A nanobody against a barstar family protein, one mutant at a time

The target is a barstar family protein from Gammaproteobacteria, and the sequence used here may be a single domain of it. Its binding site spans helices and a neighbouring strand, mixing hydrophobic side chains with charged ones.

Target sequence: MTMKSFFVRLDPLISSADEFLKSMYYLLWFPGYFGFNWNSLYDCLRDFEWISYTKIVIEHDSLPNIPDFELKIYLEILRDAVIDWEKDESHQLEVVFYEKNRMRIYNILMRD

Starting nanobody: QVQLQESGGGLVQAGGSLRLSCTTSGFTFSLLDMSWFRQAPGEEREFVGAIRWDGSGTYYADSVKGRFTISRDNAKNTFYLQMNSLKTEDTAVYYCAAKDIFRGGLRRPETYDYWGQGTQVTVSS

Residues are numbered sequentially along each chain, with no antibody numbering scheme. All structures and binding effects here are predicted by computation, and none has been measured.

On the target, the helices supply Leu78, Arg79, Ile83, Glu86 and a stretch from Arg102 to Met110. The strand contributes Gln92 to Val95, with Phe97 in a loop just beyond. The nanobody meets this site with its three binding loops, CDR1, CDR2 and CDR3. Each mutant is made from the running best, initially the starting nanobody, and compared with it.

1. R103L with L106W, both in CDR3, is predicted to be damaging. The binder's Arg103 grazes target Val82 and Glu94, while its Leu106 rests against target Glu86 and hydrogen bonds to it through the backbone. The mutant cannot be placed reliably on the target, so the contacts cannot show whether lost charge or added bulk matters.

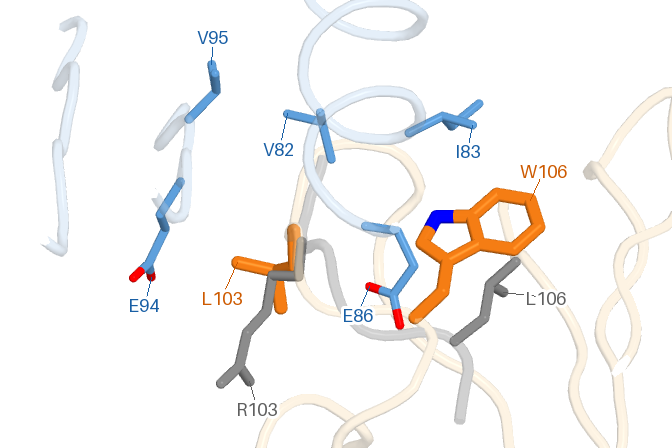
R103L and L106W near target Val82, Glu86 and Glu94, with old side chains in gray, new ones in orange and target residues in blue. Dashes in these pictures mark polar contacts in a single prediction; the text follows the consensus of the predictions, so the two can differ.

2. F102L, alone, is predicted to be severely damaging. Phe102 of CDR3 nestles among target Leu78, Arg79, Val95, Phe97 and Ile105, and its backbone hydrogen bonds with that of Val95. Leucine yields no dependable model of the complex. It is also hydrophobic, but probably cannot fill this pocket as the broad aromatic ring does.

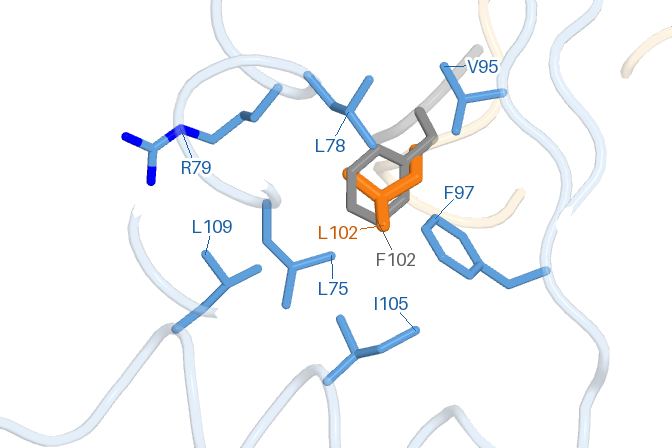
F102L among target Leu78, Val95, Phe97 and Ile105.

3. Pairing F102L with G105R is expected to be very damaging. The binder's Gly105 offers a backbone hydrogen bond to target Glu86, and an arginine might in principle reach that acid too. No clear binding mode emerges, so it does not appear to make up for the missing ring.

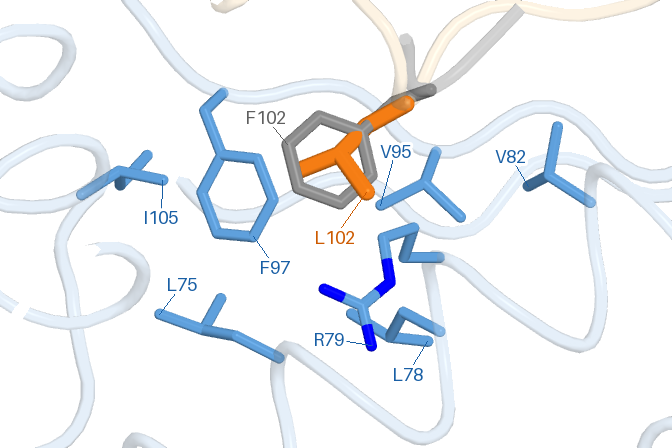
F102L beside target Leu78, Val82, Val95 and Phe97.

4. For W53V with F102H, the prediction is heavy damage. Trp53 of CDR2 normally lies against target Arg79 and Met110. Valine is much smaller, and histidine offers a polar ring to a greasy pocket. Either could hurt, but the mutant's placement is too uncertain to tell.

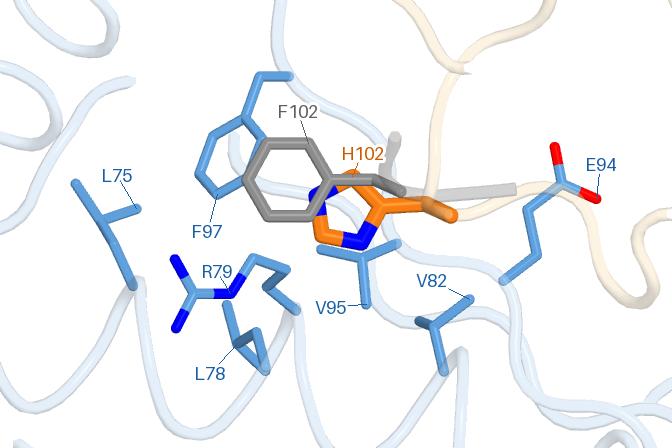
F102H laid onto the running best's pose, near target Leu78, Val95 and Phe97.

5. S30Y plus F102L is predicted to be strongly damaging. Ser30 of CDR1 touches target Tyr106, and the mutant has no trustworthy pose to compare. Since F102L is so costly by itself, this says little about tyrosine at position 30.

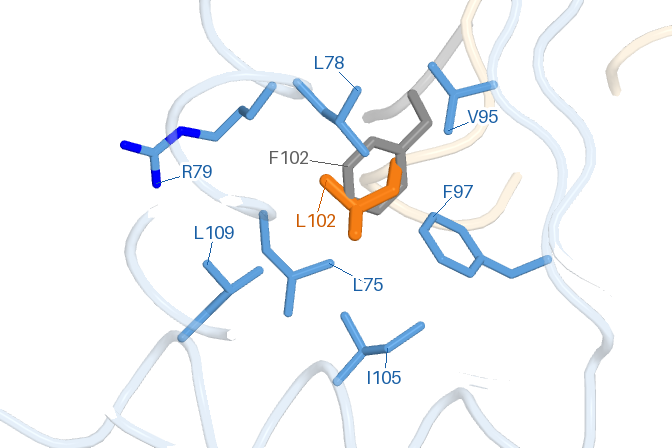
F102L with target Leu75, Leu78, Phe97 and Leu109.

6. The single swap F102K is predicted to be highly damaging. The ring's snug fit gives way to an unsettled complex. Burying a charge among leucine, valine and isoleucine side chains is usually expensive, which plausibly adds to the loss of shape.

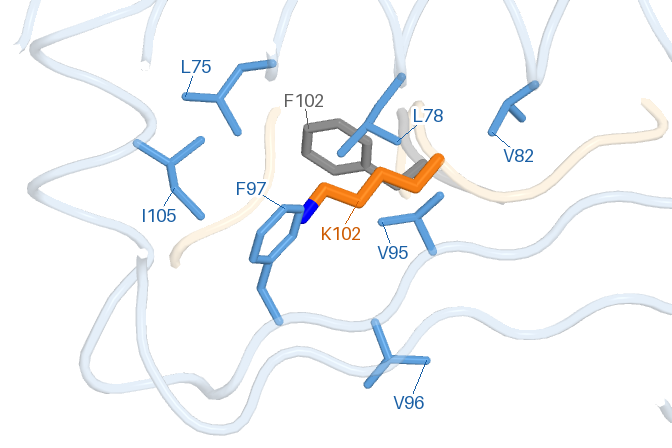
F102K overlaid on the running best's pose, among target Leu78, Val95 and Ile105.

7. F27Y with S30M, both in CDR1, is predicted to be strongly advantageous. Tyr27 gives up phenylalanine's contact with target Met103, but Met30 reaches both Met103 and Tyr106, where serine met only Tyr106. A long, flexible, nonpolar side chain seems suited to this helix face, although the swaps are not tested separately. Elsewhere, binder Arg52 gains a salt bridge with target Glu86, and binder Trp53 and Arg103 settle against target Tyr106 and Glu94, respectively. This mutant becomes the running best.

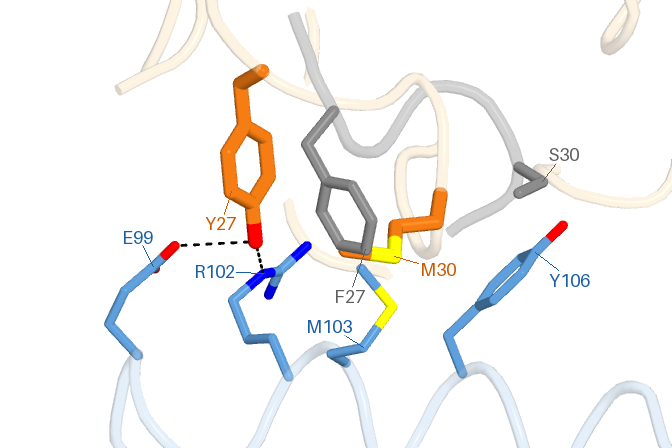
F27Y and S30M beside target Arg102, Met103 and Tyr106.

8. Severe damage is predicted for W53D with F102Q. The binder's Trp53 now covers target Arg79, Tyr106, Leu109 and Met110, while its Phe102 occupies the pocket. Both swaps put polar groups on largely hydrophobic surface, a likely reason that no convincing complex forms.

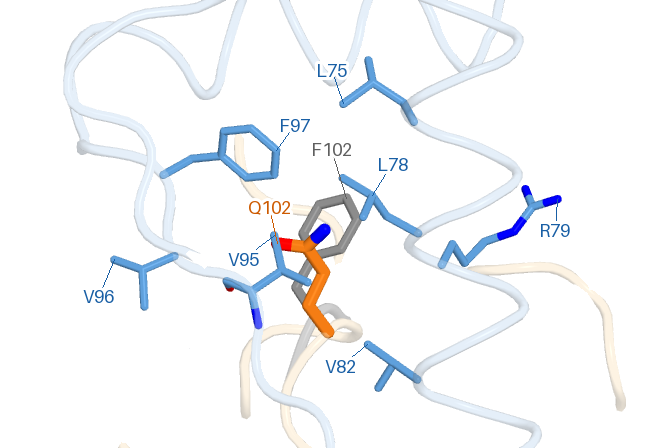
F102Q laid onto the running best's pose, near target Leu78, Val95 and Phe97.

9. M30S with I101V is predicted to be very damaging. The restored serine touches target Met110 in place of Met103 and Tyr106. In CDR3, Val101 leans on target Arg79, which isoleucine only brushed. Binder Leu31 loses its contact with target Arg102, binder Trp53 leaves target Tyr106, and the salt bridge from binder Arg52 disappears. This fits a useful role for Met30, though I101V may share the blame.

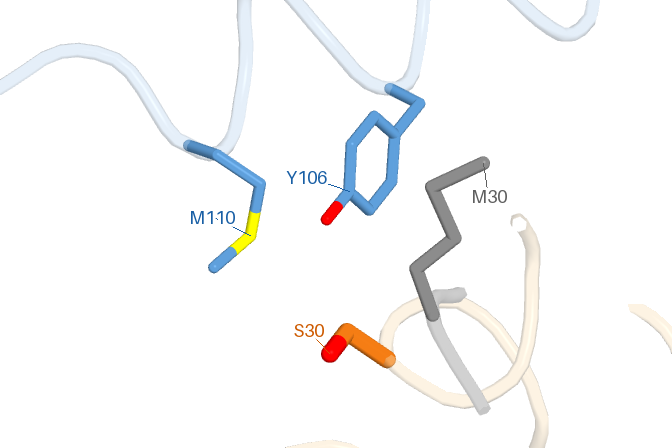
M30S near target Tyr106 and Met110, with the old binder laid onto the new pose.

10. R52K and D100E together are predicted to be damaging. In CDR3, Glu100 keeps aspartate's salt bridge with target Arg102. In CDR2, Lys52 loses arginine's bridge to target Glu86 and only skims Arg79 and Ile83. Binder Ile101 gains a backbone hydrogen bond to target Arg79, but the positive binder Lys99 also comes near that arginine. A backbone bond to target Glu86 passes from binder Gly105 to Arg107. Preserving charge evidently need not preserve an interface.

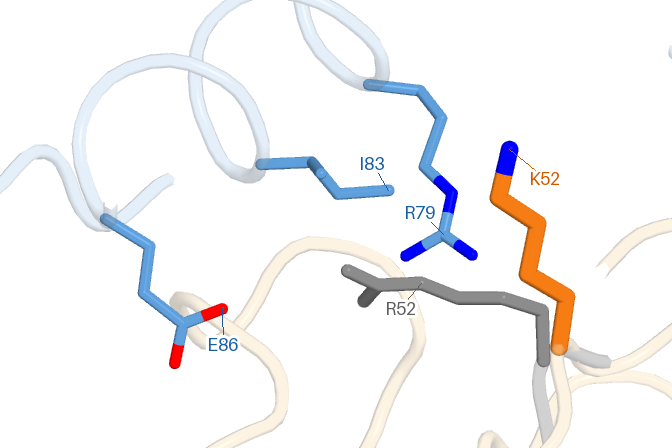
R52K next to target Arg79, Ile83 and Glu86.

11. Combining R52N with F102L is expected to be severely damaging. Asparagine cannot reproduce the salt bridge from binder Arg52 to target Glu86, but the mutant has no reliable pose in which to judge that loss. F102L could account for the result unaided.

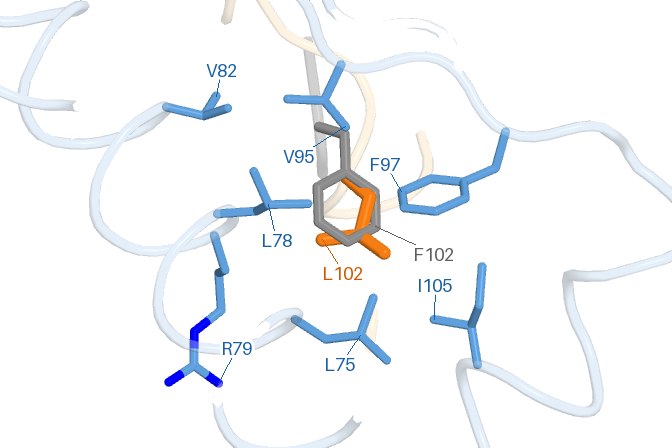
F102L amid target Arg79, Val82, Val95 and Phe97.

12. Y27D is predicted to be tolerated, with essentially no change. Neither tyrosine nor aspartate at this CDR1 position holds a lasting contact with the target, which probably explains why such different chemistry matters so little. The running best keeps Tyr27.

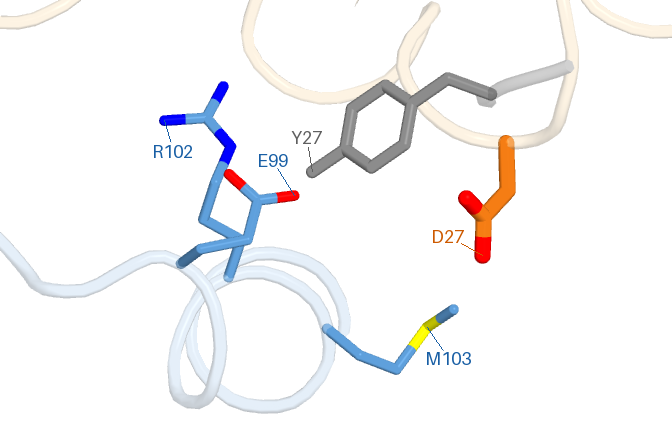
Y27D with target Glu99, Arg102 and Met103.

13. F102L, now alone on the current running best, is again predicted to be highly damaging. Phenylalanine's contacts with the pocket around target Val95 and Phe97 give way to an ill-defined complex. The altered CDR1 apparently cannot compensate.

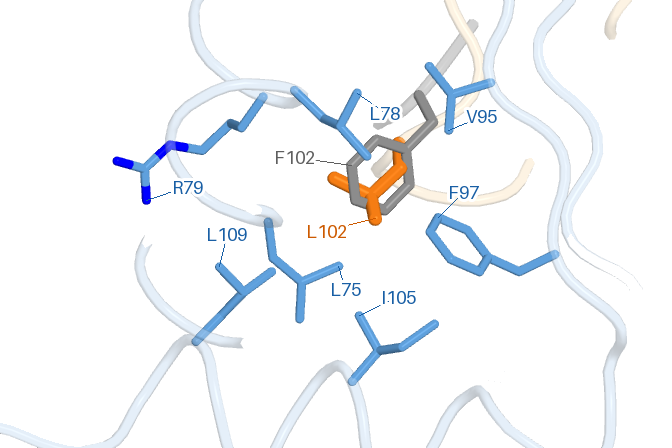
F102L near target Leu78, Arg79, Phe97 and Ile105.

14. Y27F with G104S is predicted to be advantageous. Binder position 27 still has no stable contact. In CDR3, Gly104 only skirted target Val82, Glu86 and Leu93, whereas Ser104 hydrogen bonds to the backbone of Leu93 through both its own backbone and its hydroxyl. Binder Arg108 also comes to rest on target Gln92. Closer pairing with the strand is the likeliest explanation, though G104S is not tested alone. Both swaps enter the running best.

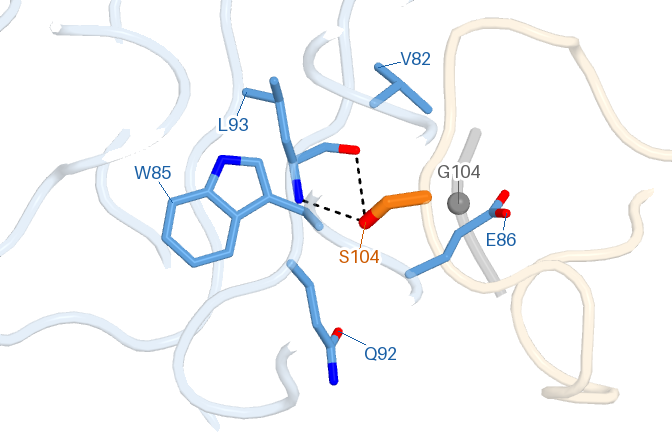
G104S beside target Val82, Glu86, Gln92 and Leu93.

15. For F102L with G105K, the predicted effect is strongly damaging. This time the complex can be read: binder Leu102 keeps target Leu78, Val95 and Phe97, along with the backbone bond, but misses Arg79 and Ile105. That supports the idea of an underfilled pocket. Binder Lys105 adds hydrogen bonds to the target backbone at Trp85, Asp88 and His91, and binder Arg108 forms a salt bridge with target Glu89. Against those gains, binder Met30 and Trp53 lose helix contacts, and binder Arg103 approaches the like-charged target Lys55.

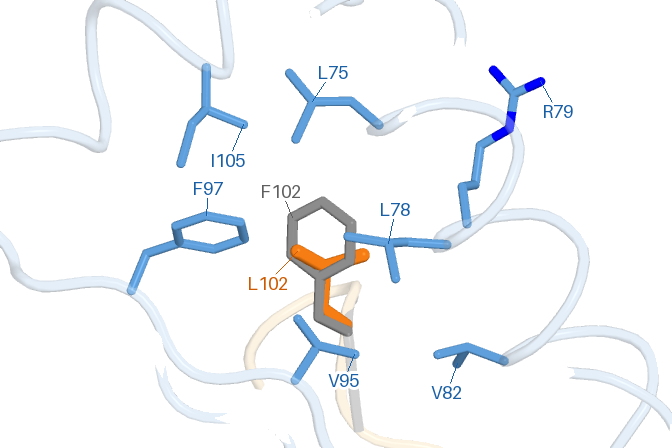
F102L among target Leu78, Arg79, Val95, Phe97 and Ile105.

16. L31W plus S104L is predicted to be very damaging. Leu31 of CDR1 fits against target Arg102, Ile105 and Tyr106, and binder Ser104 lies close along the strand. Both replacements are larger, and leucine has no hydroxyl. Crowding is plausible, but there is no credible pose to confirm it.

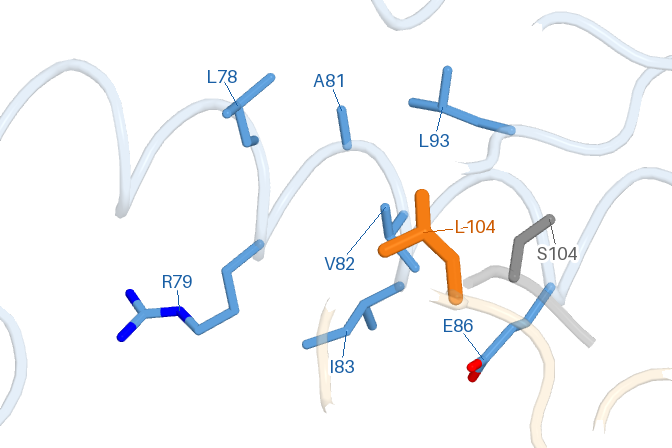
S104L overlaid on the running best's pose, near target Val82, Glu86 and Leu93.

17. R52S, by itself, is predicted to be advantageous. By now binder Arg52 rests on target Ile83 without its earlier salt bridge, and serine makes only glancing contact with target Arg79. The gains lie nearby: binder Asp33 forms a salt bridge with Arg79, and the backbone of binder Ile101 hydrogen bonds to it, although binder Lys99 also draws close. Removing a long, positive side chain may let the target's arginine settle in. R52S joins the running best.

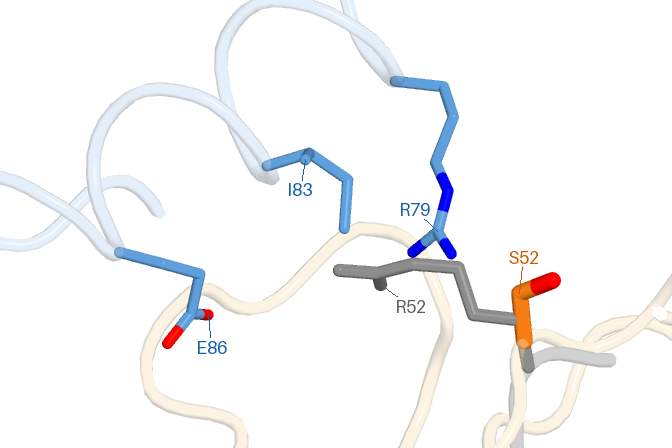
R52S with target Arg79, Ile83 and Glu86.

18. K99Q, in CDR3, is predicted to be severely damaging. Removing a positive charge beside target Arg79 might look helpful, but Gln99 finds no steady partner and the nanobody shifts. Binder Met30 loses target Met103 and its backbone bond to Arg102 while picking up Leu109, and binder Leu31 also leaves Arg102. Lysine may help hold the loops in place, though its own target contacts do not explain the result.

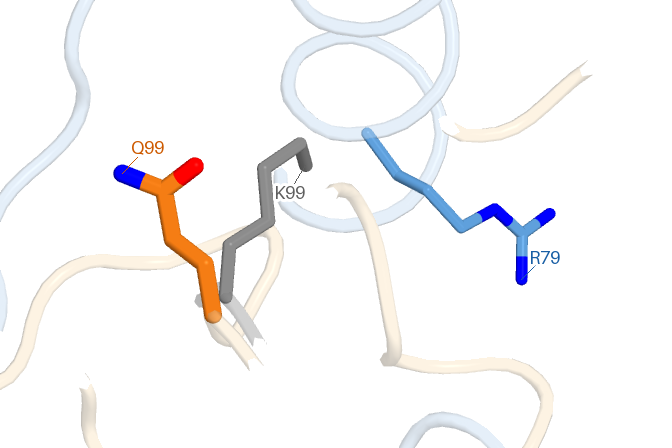
K99Q and target Arg79.

19. Heavy damage is predicted for W53L with R103H. Binder Trp53 spans target Tyr106, Leu109 and Met110, of which leucine retains only Met110. Binder His103 still touches target Glu94 and adds a hydrogen bond to the Val95 backbone, but lacks arginine's salt bridge with Glu94. Either loss, or both, could be responsible.

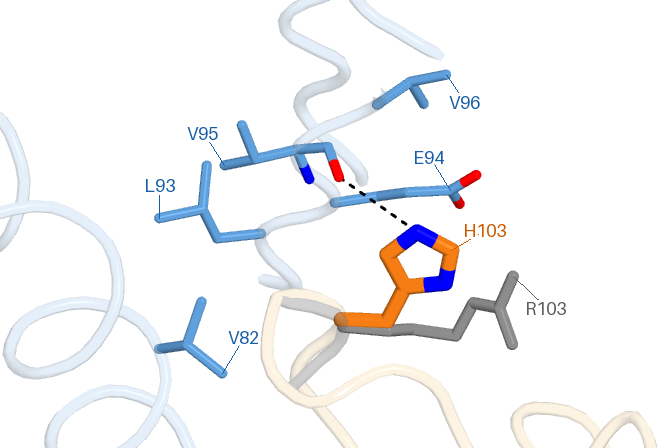
R103H beside target Leu93, Glu94 and Val95.

The best design overall is mutant 17, which is predicted to be far better than the start and has a confidently modelled interface. It carries S30M, R52S and G104S, with position 27 back at phenylalanine.

Final nanobody: QVQLQESGGGLVQAGGSLRLSCTTSGFTFMLLDMSWFRQAPGEEREFVGAISWDGSGTYYADSVKGRFTISRDNAKNTFYLQMNSLKTEDTAVYYCAAKDIFRSGLRRPETYDYWGQGTQVTVSS

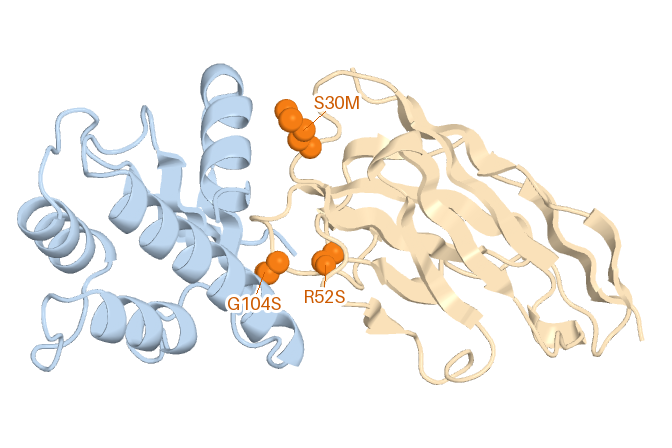
The whole final complex, with the target in pale blue, the binder in pale orange and the side chains changed by S30M, R52S and G104S as orange spheres.

So what does this target want? Most consistently, the predictions favor phenylalanine at binder position 102, filling the pocket between the target's helices and strand. Around it, they favor a CDR3 that follows the strand, with Arg103 pairing with target Glu94 and a small, hydrogen-bonding Ser104 against target Leu93. The backbone of binder Gly105 and Leu106 engages target Glu86.

On the helix from target Arg102 to Met110, the preferred designs lay down hydrophobic side chains: a long Met30, a medium-sized Leu31 and a broad Trp53. Binder Asp33 and Asp100 answer the charges of target Arg79 and Arg102, and a small, neutral serine is favored over arginine at binder position 52. Position 27 appears permissive.

The predictions argue against replacing binder Phe102, even with leucine, and against trading Lys99 for glutamine to relieve an apparent charge clash. Shrinking Trp53, removing the charge of Arg103 and adding bulk at binder positions 31 or 104 also look unfavorable, though that evidence comes only from paired swaps.